The target was the bacterial Replication initiator A N-terminal domain-containing protein.

Target sequence: MTDYMTTTTELPPYFFFPWFLLDMGLTLTAKLAYALLLDRARLSQLNGWTDEAGRVYIIFPIEKIAEMLGKSMTTAKNVLAELEAAGLIERKRQQFSKPNHIYVKLPDGQKFSRP

Starting minibinder sequence: NEVLDFLASGNYSLKKEEEALEYLRGLSDEKKEEIIERVASVLDKHGEDAKLVARTLRKAKNLDIALEQILDIVMYFESIREELAKEVIDVVEQ

This is the structural model for those sequences.
Amino acid sequence: MTDYMTTTTELPPYFFFPWFLLDMGLTLTAKLAYALLLDRARLSQLNGWTDEAGRVYIIFPIEKIAEMLGKSMTTAKNVLAELEAAGLIERKRQQFSKPNHIYVKLPDGQKFSRP
Amino acid sequence: NEVLDFLASGNYSLKKEEEALEYLRGLSDEKKEEIIERVASVLDKHGEDAKLVARTLRKAKNLDIALEQILDIVMYFESIREELAKEVIDVVEQ
């Protein structure tokens, strides 16, 4: 069932899709993935989930990324590599059976375009 | 527990996660806190990154956010997934 939006309609739950992603030379799948990772980083930020340097990090299973995107595990891995190559995430590898913490990064500077 | 069985197997789906979160959010604060502590205790045994996660989890201010993060933890730490899942399920089944 759907209904029309009116002046009193409360919006359903949503997450941020930053405007700067529209201008980046990323696949659409990578842009969506970045927005999902940023939303998880917001939860980490709210709950004080930081490393010893005070940097917010997330732990986000690649299976969840693939499912949320409606893509294969291979596509999800390629998307994370694409984001890392673009400098939008950093994955900190640890030795021997260690999890990779994901740091979500934002463009340096305060100038954001909006339509 | 049928709602939480996917945690041990790693057969992830968004629908199963959503059902699990709704179920966990309905628990008493005491059970939520017990889940957090038991998961943190398992993590303490398993290396520096896991110990960091345990410390952060114990300091969580919002229990429901912490429970959501725990589902990610269980899926992410594959080598101890079954041990972590067992702790969550044991509390729920008390």

Every verdict on binding came from a predicted interface, so structures and outcomes alike were computed rather than measured.

## Variant 1: Y12N and E68I

The binder's Tyr12 lay against target Glu63, Lys64 and Glu67, and its Glu68 formed a salt bridge with target Arg40. The Y12N/E68I variant was predicted to perform on par with the start, which remained the working design. Asn12 only grazed the target, while Ile68 traded the bridge for contact with target Leu43. Neither original side chain seemed essential.

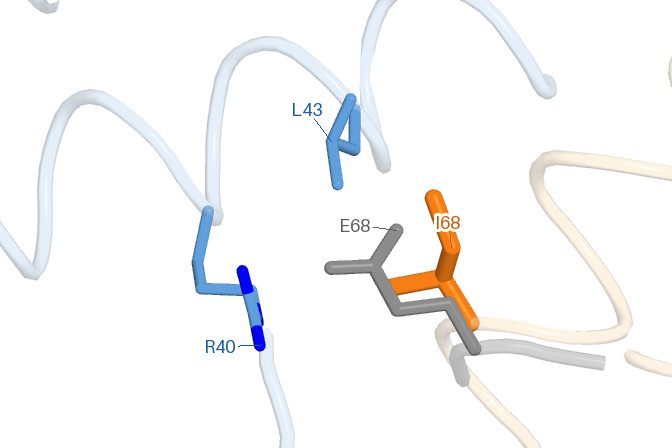
E68I near target Arg40 and Leu43, with the old side chain gray, the new one orange and target residues blue. Dashes in these pictures mark polar contacts in a single prediction; the description keeps to bonds found in a majority of the models.

## Variant 2: S13F and Q69R

Binder Ser13 grazed target Glu67, while Gln69 hydrogen-bonded to target Asn47 and leaned on Trp49. Introducing S13F and Q69R brought no real shift in predicted binding, and neither was kept. Phe13 stayed peripheral. Arg69 lost the hydrogen bond and touched target Arg40, Leu43 and Trp49. Added packing may have offset that loss and the closeness of two positive charges.

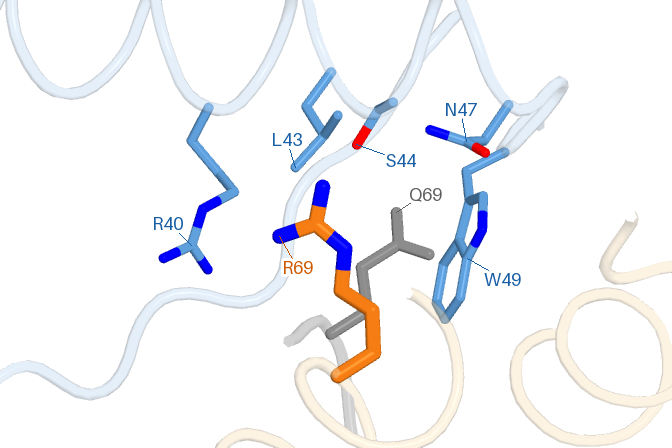
Q69R among target Arg40, Leu43, Asn47 and Trp49.

## Variant 3: M75Y

Met75, in the binder's fifth helix, rested on target Pro61. Predicted affinity for the M75Y variant stayed about the same, so methionine remained. Tyr75 still met the proline and also reached target Glu63, but the extra contact apparently added little.

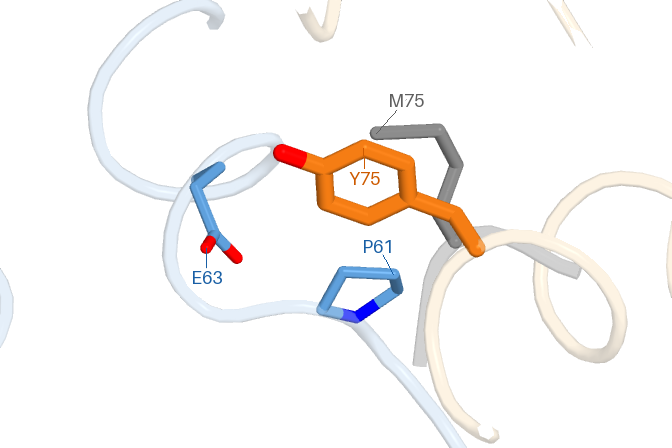
M75Y beside target Pro61 and Glu63.

## Variant 4: T56H

Thr56, in the binder's fourth helix, touched target Trp49. The T56H variant was predicted to perform far better than the working design and replaced it. His56 nestled against target Trp49 and Tyr57, hydrogen-bonding to Tyr57 and the Thr50 backbone. Its ring probably suited this site by offering both a flat packing surface and polar atoms with more reach than threonine's hydroxyl.

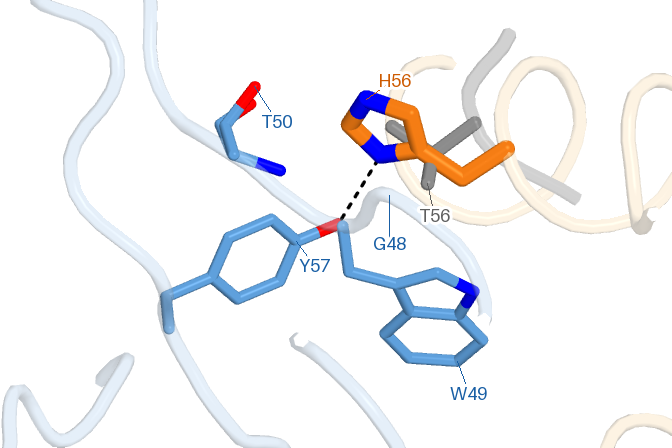
T56H beside target Trp49, Thr50 and Tyr57.

## Variant 5: Y12F and Y76E

Binder Tyr12 touched target Lys64 and Glu67. Binder Tyr76 lay against target Ile59, Pro61 and Pro99 and hydrogen-bonded to the backbone of Pro99 and Asn100. Introducing Y12F and Y76E left predicted binding essentially unchanged, and neither was kept. Phe12 retained its neighbours and added target Glu63. Glu76 kept the packing without the hydrogen bonds, suggesting those bonds were dispensable.

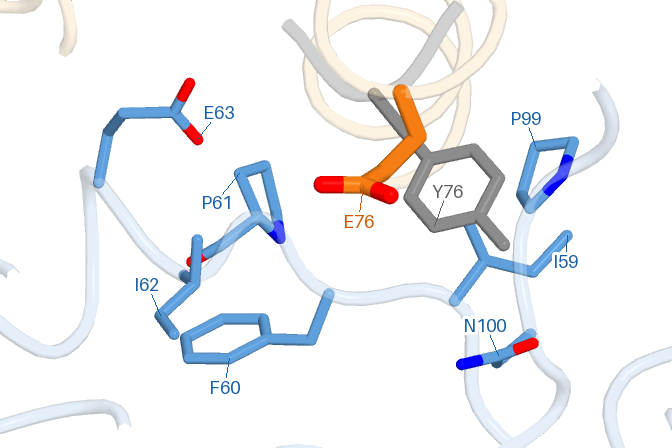
Y76E among target Ile59, Pro61, Pro99 and Asn100.

## Variant 6: L57F and D72Y

Binder Leu57 touched target Trp49, while Asp72 formed salt bridges with target Arg40 and Lys64 and met Phe60 and Pro61. Predicted affinity for the L57F/D72Y variant fell sharply, and it was discarded. No reliable pose emerged, leaving the new contacts unknown. Lost charge pairing or crowding by either aromatic ring could have been responsible.

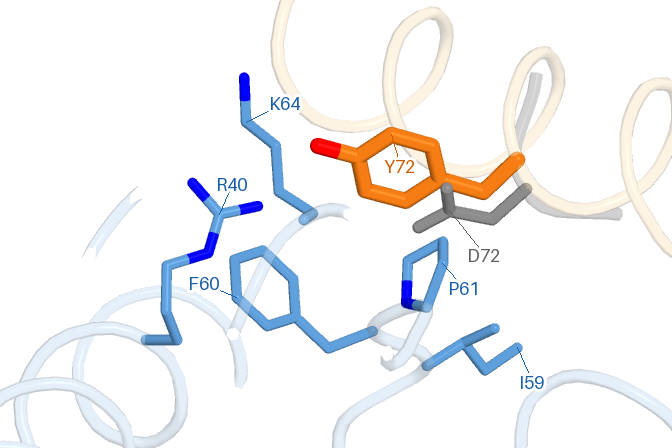
D72Y near target Arg40, Pro61 and Lys64, with the old binder laid onto the new pose.

## Variant 7: Y12R and H56L

Binder Tyr12 touched target Lys64 and Glu67, and His56 hydrogen-bonded to target Thr50 and Tyr57. The Y12R/H56L variant was predicted to perform far worse than the working design and was dropped. Arg12 found no lasting contact. Leu56 still met target Trp49 and Tyr57, but its side chain could not hydrogen-bond. That loss was a plausible cause, although Y12R may have contributed.

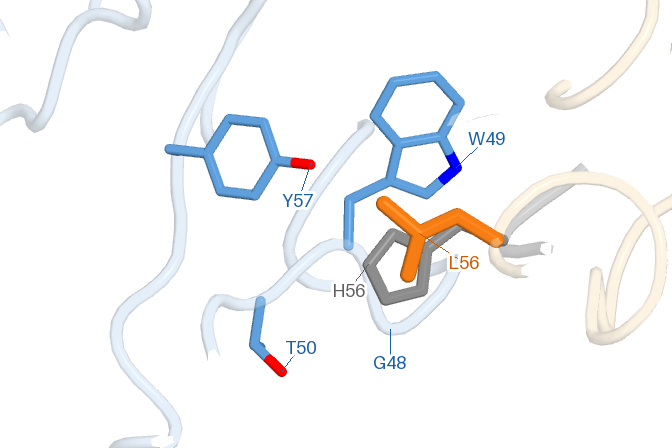
H56L beside target Trp49, Thr50 and Tyr57.

## Variant 8: I73V and Y76A

In the binder's fifth helix, Ile73 touched target Trp49, and Tyr76 covered target Ile59, Pro61 and Pro99. Introducing I73V and Y76A improved predicted binding, and both joined the working design. Val73 touched target Trp49 and Ile59, Ala76 kept both prolines, and binder Phe77 now reached target Pro99. Smaller side chains may have let the helix settle more snugly, though neither edit was tested alone.

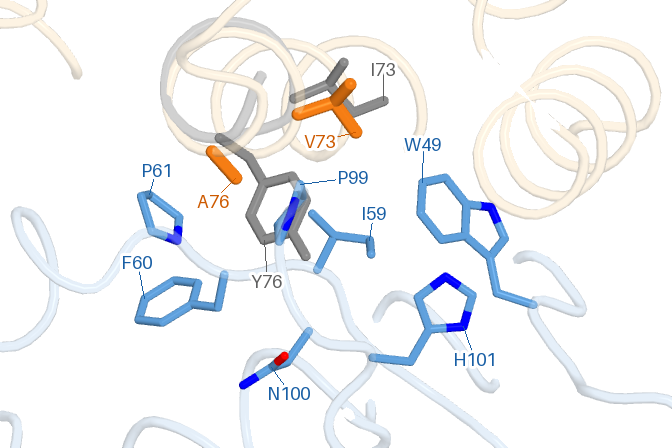
I73V and Y76A among target Trp49, Ile59, Pro61 and Pro99.

## Variant 9: Y12L and H56N

Binder Tyr12 still met target Lys64 and Glu67, and His56 lay against target Trp49, Thr50 and Tyr57. Predicted affinity for the Y12L/H56N variant held roughly level, and neither edit was kept. Leu12 added contact with target Glu63. Asn56 packed less extensively but preserved both hydrogen bonds, which suggested that polar atoms mattered more here than a ring.

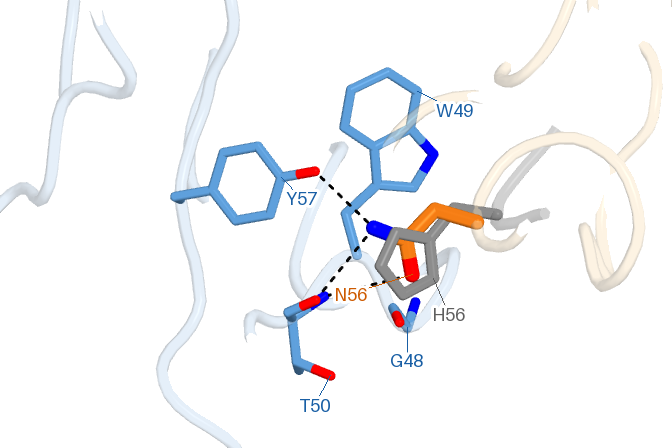
H56N beside target Trp49, Thr50 and Tyr57.

## Variant 10: N62D and Q69M

The binder's Asn62 backbone hydrogen-bonded to target Asn47, and its Gln69 bonded to target Asn47 and Trp49. The N62D/Q69M variant was predicted to perform worse than the working design and was set aside. Asp62 made no stable contact, Met69 merely touched the tryptophan, and binder Lys61 also lost its backbone bond to Asn47. Unravelling this polar network probably hurt, though either edit could have caused it.

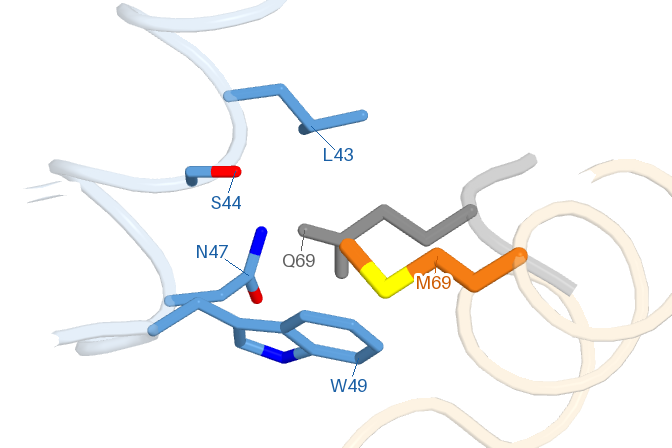
Q69M among target Leu43, Asn47 and Trp49.

## Variant 11: L52N and Q69R

Binder Leu52 rested on target Tyr57, while Gln69 bonded to target Asn47 and Trp49. Introducing L52N and Q69R brought a decline in predicted binding, so neither was kept. Asn52 hydrogen-bonded to target Tyr57 and the Thr50 backbone, but binder His56 lost its hold on Tyr57, and Arg69 lacked glutamine's bonds. The new bonds apparently did not repay those losses.

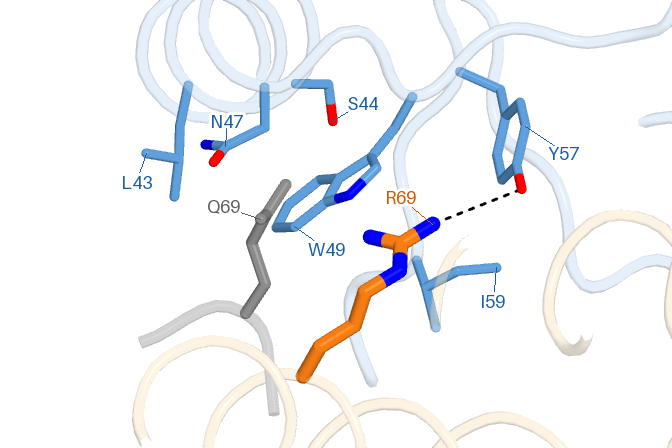
Q69R near target Leu43, Asn47, Trp49 and Tyr57.

## Variant 12: E22K and F77Y

Binder Glu22 had no consistent target partner, while Phe77, in a loop, touched target Pro99. Predicted affinity for the E22K/F77Y variant went up, and it became the working design. Tyr77 met target Lys98 as well as Pro99, and binder His56 gained a bond to the target's Gly48 backbone. The broader contact may have helped. Lys22 found no partner either, but a longer-range effect of its charge could not be excluded.

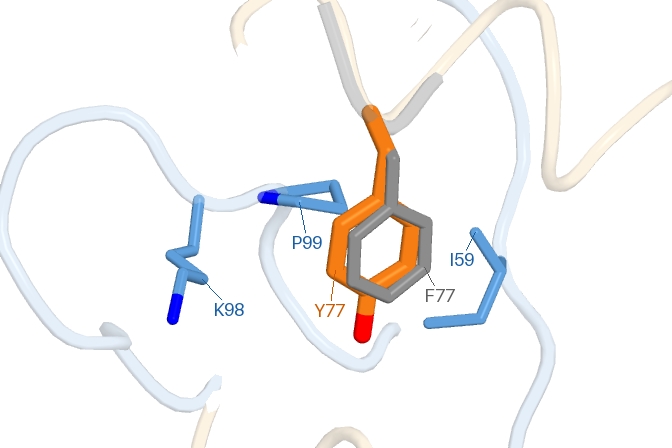
F77Y beside target Ile59, Lys98 and Pro99.

## Variant 13: E68K and Q69N

Binder Glu68 paired with target Arg40 and touched Leu43, while Gln69 bonded to target Asn47 and Trp49. The E68K/Q69N variant was predicted to perform worse than the working design and was dropped. Lys68 disengaged, the shorter Asn69 bonded to target Arg40 instead, and binder Lys61 and Asn62 lost their bonds to target Asn47. Charge repulsion, reduced reach or both may have been responsible.

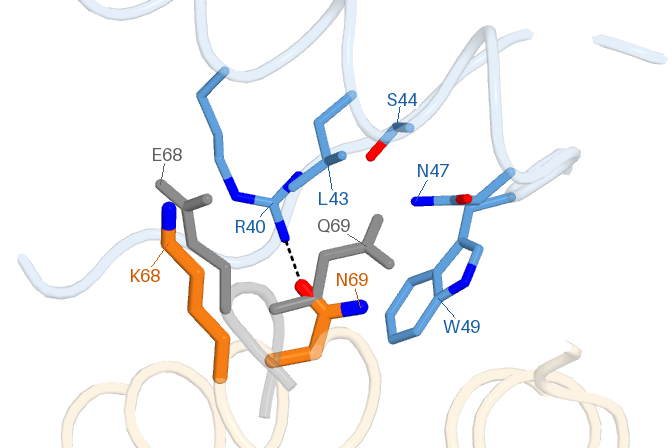
E68K and Q69N among target Arg40, Leu43, Asn47 and Trp49.

## Variant 14: Q69R

Binder Gln69, the partner of target Asn47 and Trp49, was now edited alone. Introducing Q69R weakened predicted binding, so glutamine stayed. Arg69 sat near the like-charged target Arg40 and made neither hydrogen bond. Binder Lys61 and Asn62 also released target Asn47, and His56 lost its bond to target Thr50. The same edit had been tolerated alongside S13F, perhaps because the starting design had a smaller polar network to disturb.

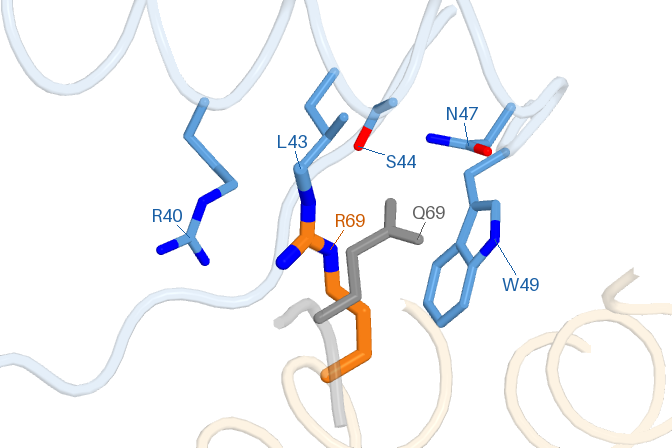
Q69R among target Arg40, Leu43, Asn47 and Trp49.

## Variant 15: L14R and A66K

Leu14, in the binder's second helix, lay against target Lys64, Glu67 and Met68, while Ala66 only brushed target Asn47. Predicted affinity for the L14R/A66K variant dropped steeply, and it was discarded. Arg14 gave up that packing and brought positive charge near target Lys64. Lys66 found no stable partner, and the binder's backbone bonds to target Asn47 disappeared. Lost hydrophobic contact and repulsion were likely causes, but the edits were not separated.

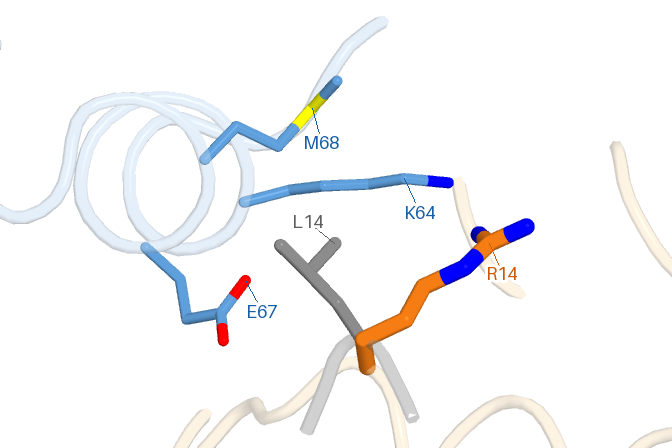
L14R beside target Lys64, Glu67 and Met68.

## Variant 16: H56N

Binder His56 hydrogen-bonded to target Tyr57 and the backbone of Gly48 and Thr50. The H56N variant was predicted to perform about as well as the working design, which kept histidine. Asn56 touched target Trp49 and retained the Thr50 and Tyr57 bonds, so a small amide apparently supplied most of what this site needed.

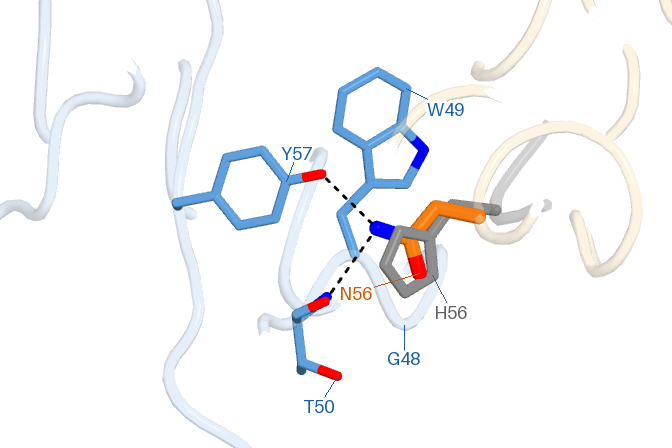
H56N beside target Gly48, Trp49, Thr50 and Tyr57.

## What the predictions favored

The best design overall was variant 12, carrying E22K, T56H, I73V, Y76A and F77Y. It was predicted to bind far better than the start, with a confidently modelled interface.

Final sequence: NEVLDFLASGNYSLKKEEEALKYLRGLSDEKKEEIIERVASVLDKHGEDAKLVARHLRKAKNLDIALEQILDVVMAYESIREELAKEVIDVVEQ

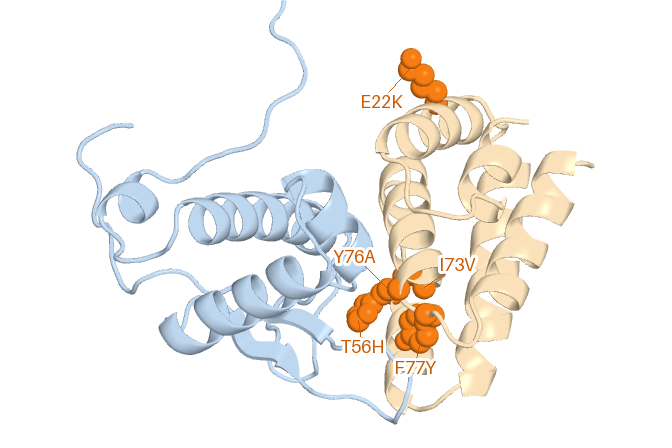
The final complex, with the target pale blue, the binder pale orange and side chains that differ from the start as orange spheres.

The predictions favored a binder that surrounded target Trp49 with hydrophobic side chains (Val53, Leu57 and Val73) and placed hydrogen bonds beside them. Binder position 56 did best with histidine or asparagine, bonding to target Thr50 and Tyr57. Position 69 favored glutamine, which joined the backbone of binder residues 61 and 62 in holding target Asn47. Near target Pro61 and Pro99, the compact Val73/Ala76 pair was favored, as was Tyr77 together with Lys22. Around target Lys64, the results supported keeping the binder's hydrophobic Leu14 and acidic Asp72, although each was changed only in a paired edit.

Binder positions 12 and 75 were more forgiving. The predictions argued against replacing Gln69 once its network had formed and, on the evidence of paired edits, against a nonpolar residue at 56, added aromatic bulk at 57 and 72, and positive charges facing target Arg40 or Lys64.